Student: How does a minibinder grip a surface that mixes flexible, positively charged arginines and lysines with nonpolar patches and exposed backbone? That is the problem posed by this site on a bacterial HTH gntR-type domain-containing protein.

The target sequence is MIIELDMSSDIPIYVQLRNQIVKGIGKGELKADEKLPTVRQLAADAGVNTMTVSKAYQILKNEGFIRTDRRLGAFVADNIDMNKDFCEKLEAELELLSAEACITGMDKETFLNMCS

The starting binder is SRREERVRRLLRRYGFDESVIEEVEEVGAEGYSDEILDELEHIGDELAMAIVKYIEERGITDPAELQELYSLYENYLDLVDELRAQQ

Computed backbone of the complex, before any changes:
Amino acid sequence: MIIELDMSSDIPIYVQLRNQIVKGIGKGELKADEKLPTVRQLAADAGVNTMTVSKAYQILKNEGFIRTDRRLGAFVADNIDMNKDFCEKLEAELELLSAEACITGMDKETFLNMCS
Amino acid sequence: SRREERVRRLLRRYGFDESVIEEVEEVGAEGYSDEILDELEHIGDELAMAIVKYIEERGITDPAELQELYSLYENYLDLVDELRAQQ
Repeated sequence: MIIELDMSSDIPIYVQLRNQIVKGIGKGELKADEKLPTVRQLAADAGVNTMTVSKAYQILKNEGFIRTDRRLGAFVADNIDMNKDFCEKLEAELELLSAEACITGMDKETFLNMCS
Repeated sequence: SRREERVRRLLRRYGFDESVIEEVEEVGAEGYSDEILDELEHIGDELAMAIVKYIEERGITDPAELQELYSLYENYLDLVDELRAQQ
């Protein structure tokens, strides 16, 4: 997994880091039960401070994308549960994006192809 | 050690898990294997995340209080590093 951070972005670094890990899981680059770096290791590799990594890991843990074992470290979660709240959030965001696409003149087929 | 005792006191004050405190107490007794030192590193990761959670839940913004909490993690890691160097 390659971590790419945009220091000129308005997006906080811990959000960017969280997003890159989520994308890595979704693409299959980070597999279920795969061991993640320690906070110090990832901070060094990404060139960020340890509290930035700690915040990203805490968010990922709260969202259910990673699990932690006090003795063995952090791992990609082995059963990421999709719940009603996530599905409702996804539908709302997709609704807004599809409306914006329609306003710009994009047809449904083009929009759907971008989602694949 | 004096640093060890300070870390333990802060862990108790902030209500962290008793098993974390017990492992810090064991650290001061004898040298440790590489496996145990790796486990202590992972407890450090749990501590770092717990500190972030504590700050956010209480809305802590005072710079002096933030520094004290961050130093808890730094002092814990210094202790782990001292133990690795003694092997």

Tutor: Acids can pair with those charges, nonpolar groups can cover the patches, and backbone offers hydrogen bonds. The binder presents mainly its third and fourth helices. Every structure and binding outcome here is predicted, not measured.

Student: The first round makes L77E, in the binder's fourth helix. What happens?

Tutor: It ranks far worse. Leu77 lies against the target's Arg40. Glutamate keeps that contact and adds a salt bridge, but the binder's Glu41 loses its own bridge to Arg40. The new pairing may simply displace a useful one.

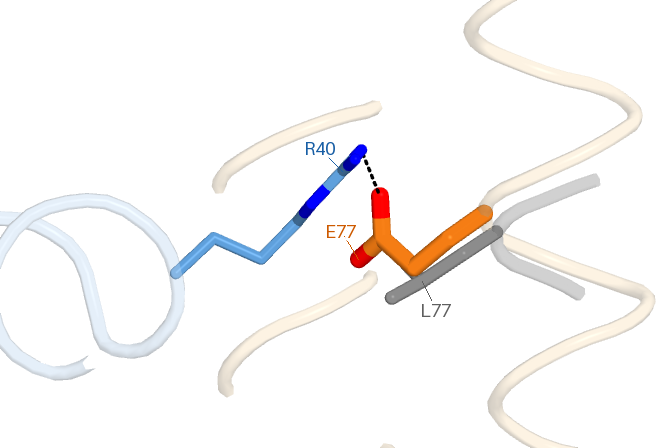
L77E beside the target's Arg40, with the old side chain gray, the new one orange and target residues blue. These views use one predicted model apiece and draw its polar contacts as dashes; the discussion ignores those that don't recur across predictions.

Student: What about N75D, in the same helix?

Tutor: Predicted affinity is essentially unchanged. Neither asparagine nor aspartate makes steady contact with the target, so the added charge has no evident partner. The starting design remains the baseline.

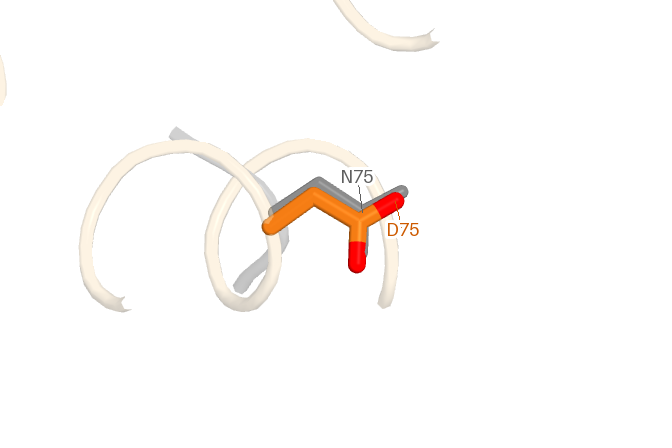
N75D, with no target residue near enough to draw.

Student: And E23Q, in the second helix?

Tutor: It ranks about level. Glutamine still rests on the target's Arg70 but gives up the salt bridge, while the binder's Met49 gains contact with the target's Lys61. That bridge seems dispensable.

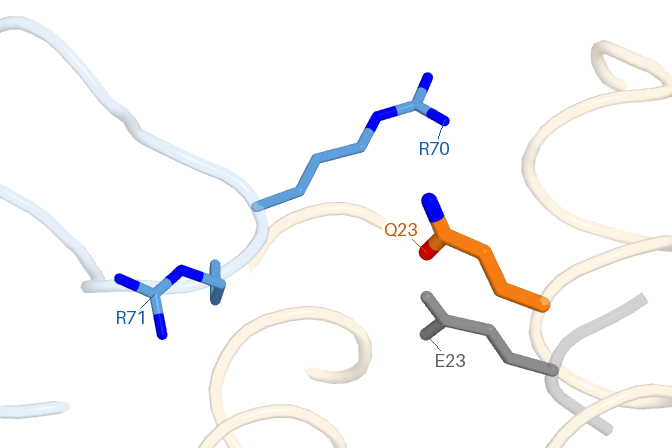
E23Q with the target's Arg70 and Arg71.

Student: How does L77S fare?

Tutor: Predicted affinity is far lower. Serine hardly reaches the target's Arg40, and the binder's Glu41 again loses its bridge. Taking both replacements together, I infer that leucine's nonpolar bulk holds the arginine where Glu41 can meet it.

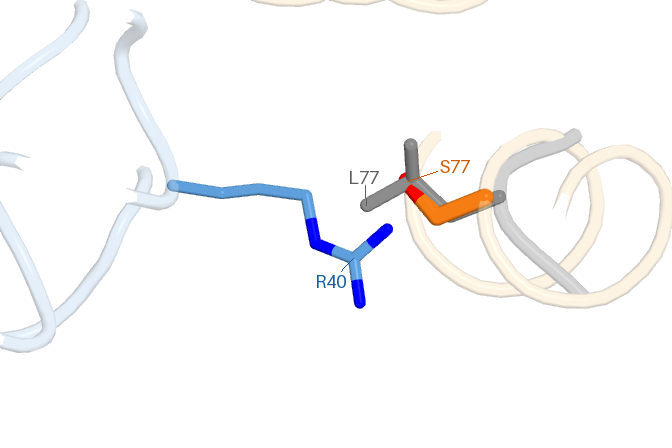
L77S beside the target's Arg40.

Student: What does M49E do in the third helix?

Tutor: The ranking hardly moves. Methionine lies across the target's Ser54, Tyr57, Gln58 and Thr68. Glutamate retains Gln58, makes a backbone hydrogen bond with Ser54 and bridges to Lys61. Meanwhile the binder's Glu46 trades the target's Lys61 and Thr68 for a bridge to Arg70. Gains and losses seem to cancel, and Met49 stays.

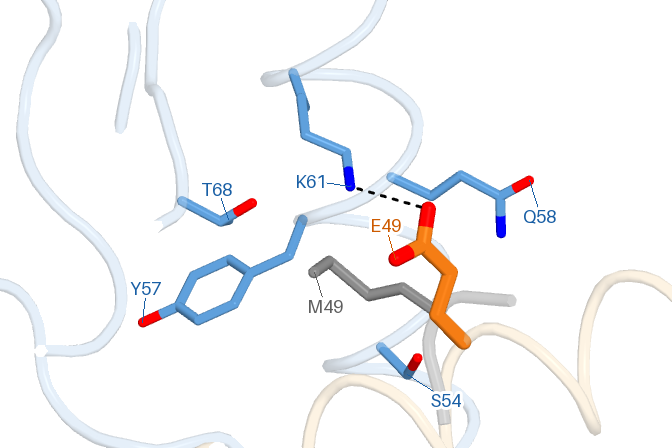
M49E among the target's Ser54, Tyr57, Gln58, Lys61 and Thr68.

Student: Suppose I43M and Y73W come together?

Tutor: The pair ranks worse. Ile43 only grazes the target's Arg70, whereas methionine lies against it with a hydrogen bond between their backbones. Tyr73 covers the target's Thr50 and Met51; the larger tryptophan leaves Met51 and reaches Val39 and Arg40. The binder's Met49 also loses the target's Ser54. Uncovering nonpolar Met51 could be costly, but neither replacement is tested alone.

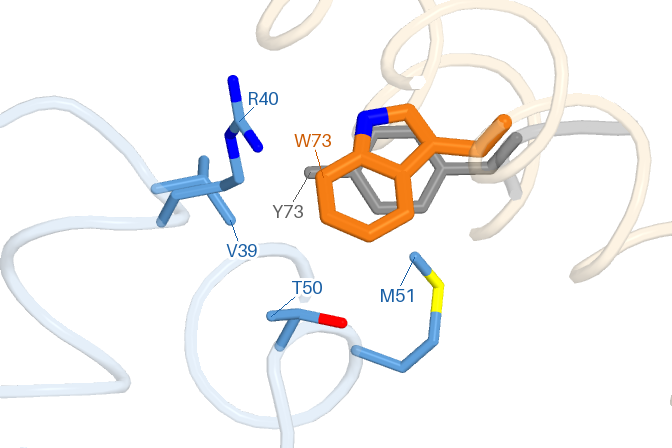
Y73W with the target's Val39, Arg40, Thr50 and Met51.

Student: What comes of S19L, in the second helix?

Tutor: Predicted affinity is higher, and this becomes the baseline. Serine and leucine both merely brush the target's Arg70, so the contacts don't explain the gain.

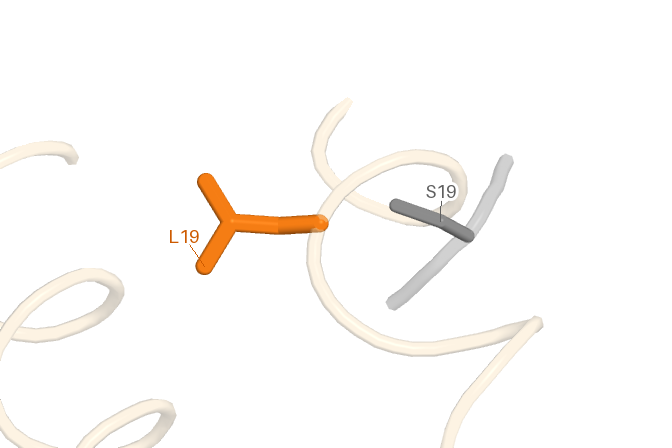
S19L, with the old binder laid onto the new pose and no target residue close enough to draw.

Student: And E4R, in the first helix, combined with N75D?

Tutor: They rank about the same as the baseline and are not kept. Neither position touches the target steadily, before or after, which may be why altering their charges matters little.

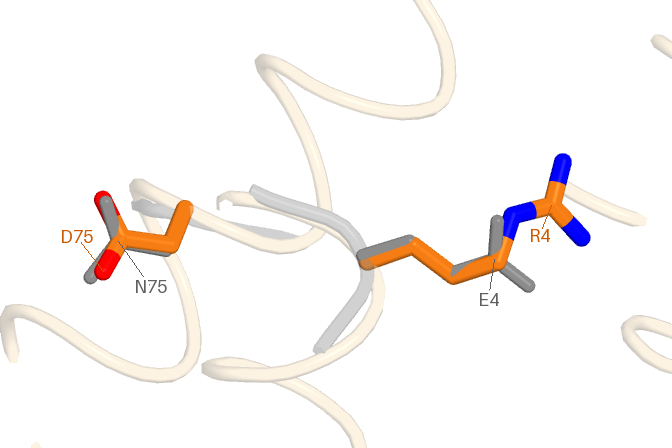
E4R and N75D, with no target residue within drawing range.

Student: What if L19S restores the serine while Y32H changes a binder loop?

Tutor: That ranks better, and both are carried forward. Where leucine skimmed the target's Arg70, Ser19 now hydrogen-bonds to it. The binder's His42 gains a hydrogen bond to the target's Lys35, while Glu46 loses its bridge to the target's Lys61. Neither Tyr32 nor His32 contacts the target steadily. Yet His32 is now the only difference from the start, so it may act indirectly, perhaps by adjusting how the helices sit.

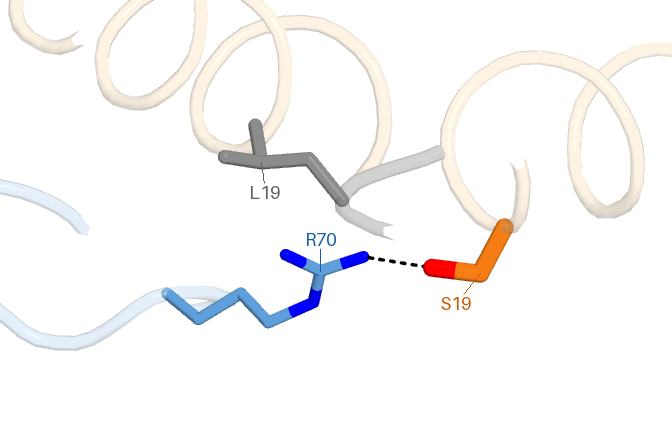
L19S near the target's Arg70, with the old binder laid onto the new pose.

Student: How about E39D, in the third helix?

Tutor: Predicted affinity is much lower. Aspartate, one carbon shorter, preserves both the packing and the salt bridge that glutamate makes with the target's Arg71, and the binder's Val20 gains contact with the target's Arg70. The contacts leave the drop unexplained, though aspartate's poorer fit to helices might contribute.

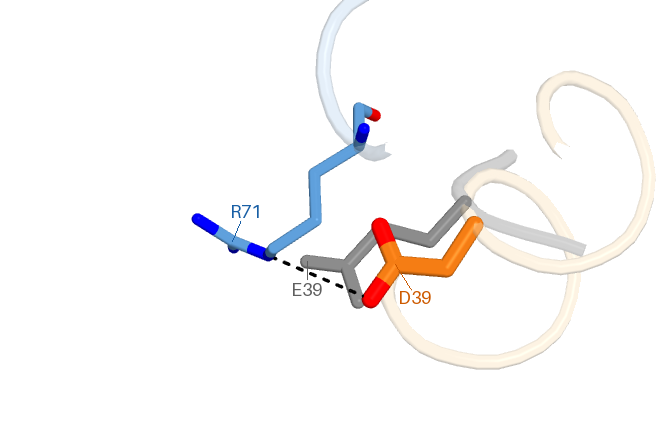
E39D beside the target's Arg71.

Student: And E39W?

Tutor: This ranks worse than the baseline. Tryptophan lies against the target's Arg71 but cannot form a salt bridge. The binder's His42 loses its hydrogen bonds to the target's Lys35 and Arg71 backbone, and Met49 parts from the target's Ser54. Along with the aspartate result, this suggests that size and charge both count here.

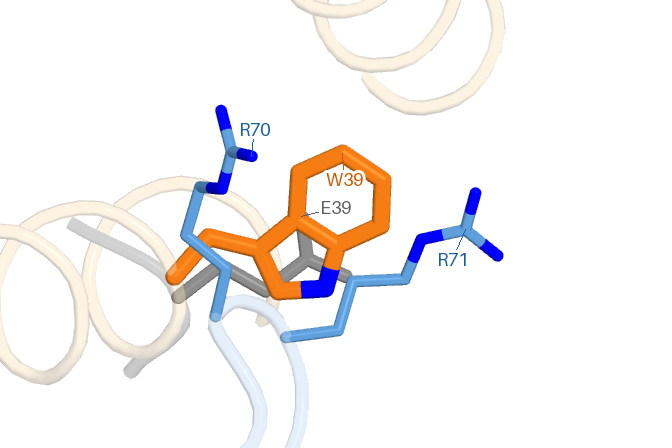
E39W with the target's Arg70 and Arg71.

Student: What happens with E41Y and E46D, both in the third helix?

Tutor: Together they rank far worse. Glu41 touches the target's Thr38 and bridges to Arg40; uncharged tyrosine gives up both, only grazing Arg40. Asp46 still meets the target's Arg70 but lacks glutamate's hydrogen bond to Thr68. This round alone cannot divide the blame.

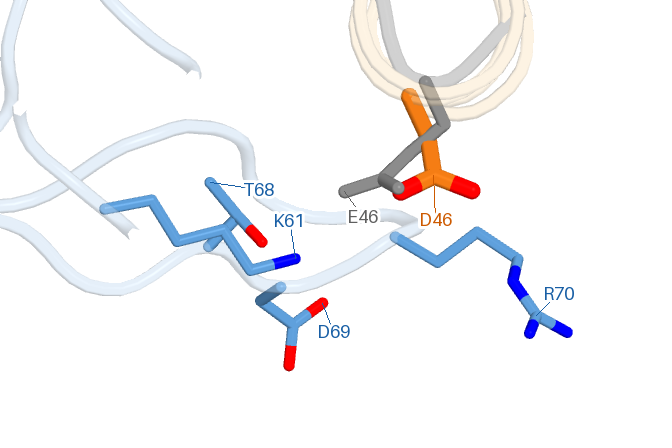
E46D with the target's Lys61, Thr68, Asp69 and Arg70.

Student: How do E39V and I51L do together?

Tutor: Predicted affinity is lower. Valine touches the target's Arg71 without a salt bridge, and the binder's His42 loses its bond to the target's Lys35. At the target's Arg70, the binder's Val20 gains contact and Glu46 swaps packing for a bridge. Binder position 51 makes no steady contact either way. Losing the acid could matter, but so could the leucine.

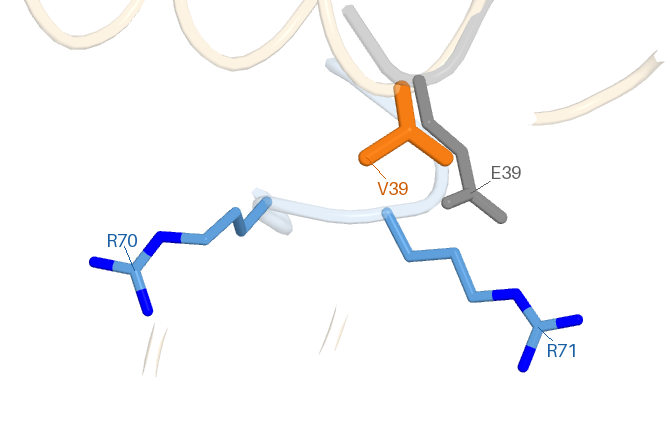
E39V with the target's Arg70 and Arg71.

Student: What does E46D do by itself?

Tutor: It ranks roughly even, and Glu46 stays. The shorter acid barely reaches the target's Thr68 and Arg70, giving up the hydrogen bond, while the binder's Asp17 picks up a bridge to Arg70. This points to E41Y as the likely source of the large loss when the two are combined.

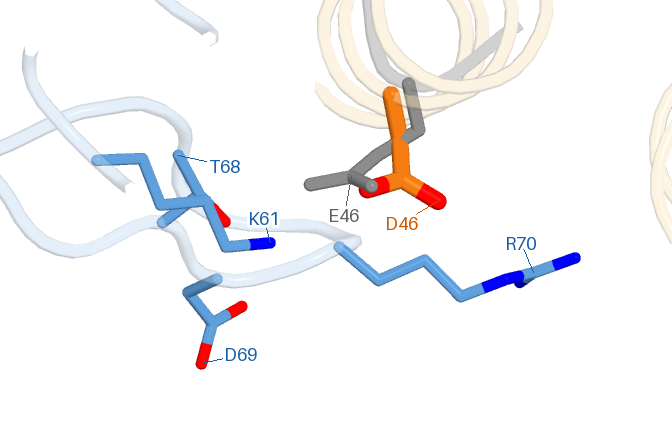
E46D on its own, near the target's Lys61, Thr68, Asp69 and Arg70.

Student: What about E41Q with E46S?

Tutor: The design ranks far worse. No reliable pose emerges, so new contacts can't be read. Both acids are gone, including the one that pairs with the target's Arg40. That fits a need for Glu41, although Ser46 may share responsibility.

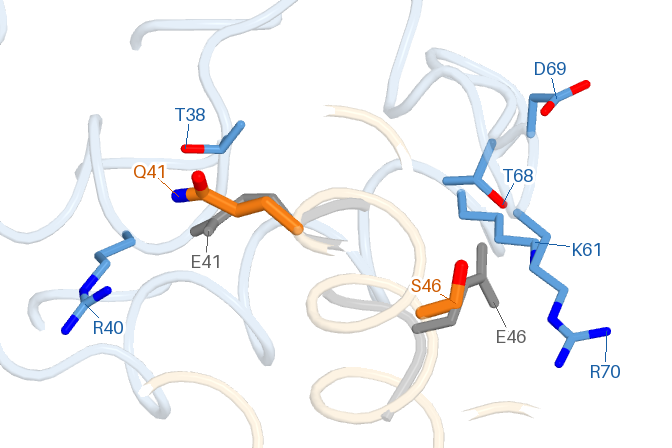
E46S and E41Q with the target's Thr38, Arg40, Lys61, Thr68 and Arg70.

Student: And I51L alone?

Tutor: Predicted affinity is lower. Isoleucine has no steady target contact, leucine just brushes the target's Met51, and the binder's Glu46 regains its bridge to the target's Lys61. None of this explains the loss; the binder's own packing may be disturbed. It also means the earlier drop with E39V cannot be pinned on valine.

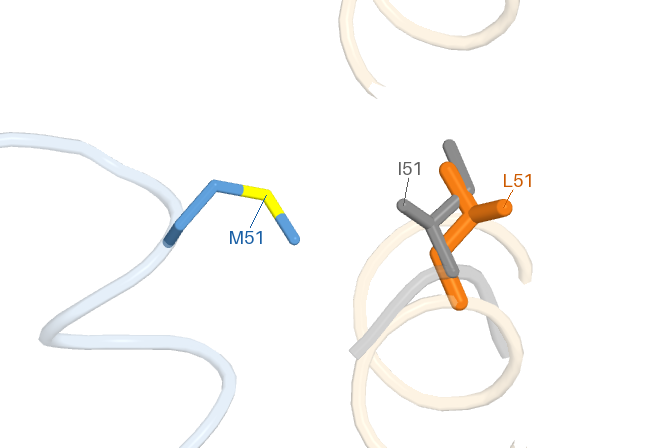
I51L near the target's Met51.

Student: What does D45V do in the third helix?

Tutor: It ranks far worse, and the complex can no longer be modelled with confidence. Asp45 nestles against the target's Thr38 and Val39 and hydrogen-bonds to the Val39 backbone. Valine's side chain cannot make that bond, so an anchor is probably lost.

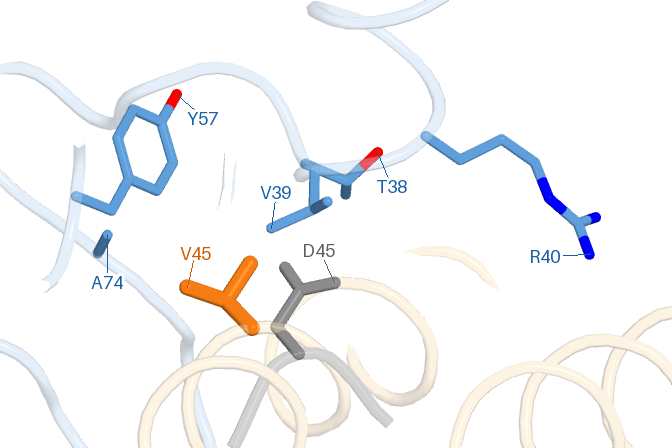
D45V among the target's Thr38, Val39, Arg40, Tyr57 and Ala74.

Student: Which design comes out best overall?

Tutor: The baseline from round nine, which ranks far better than the start and has a confidently predicted interface. Its only net replacement is Y32H.

Its sequence is SRREERVRRLLRRYGFDESVIEEVEEVGAEGHSDEILDELEHIGDELAMAIVKYIEERGITDPAELQELYSLYENYLDLVDELRAQQ

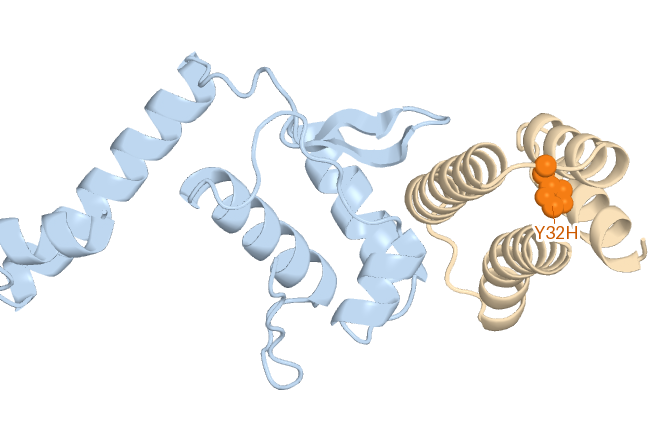
The whole final complex, with the target pale blue, the binder pale orange and the side chain that differs from the start as orange spheres.

Student: So what does this target want from a binder?

Tutor: The predictions favor precisely placed acids with nonpolar support. On the binder, that means Asp45 bonding to the target's Val39 backbone, Glu39 pairing with the target's Arg71, and Glu41 pairing with the target's Arg40, which Leu77 backs. They also favor His32 and Ile51, despite their lack of steady target contact.

In the best model, the binder's His42 bonds to the target's Lys35 and Arg71 backbone, Tyr70 and Tyr73 cover the target's Met51, Val52 and Glu56 meet the target's Lys55, and Asp81 bridges to the target's Arg40, though none is tested alone. There appears to be some freedom at binder positions 23, 46, 49 and 75.

The predictions argue against polar side chains at binder position 77, shortening or enlarging Glu39, and removing the acid at 41 or 45. Nor do they reliably reward extra charge: a new salt bridge can come at the expense of an existing one.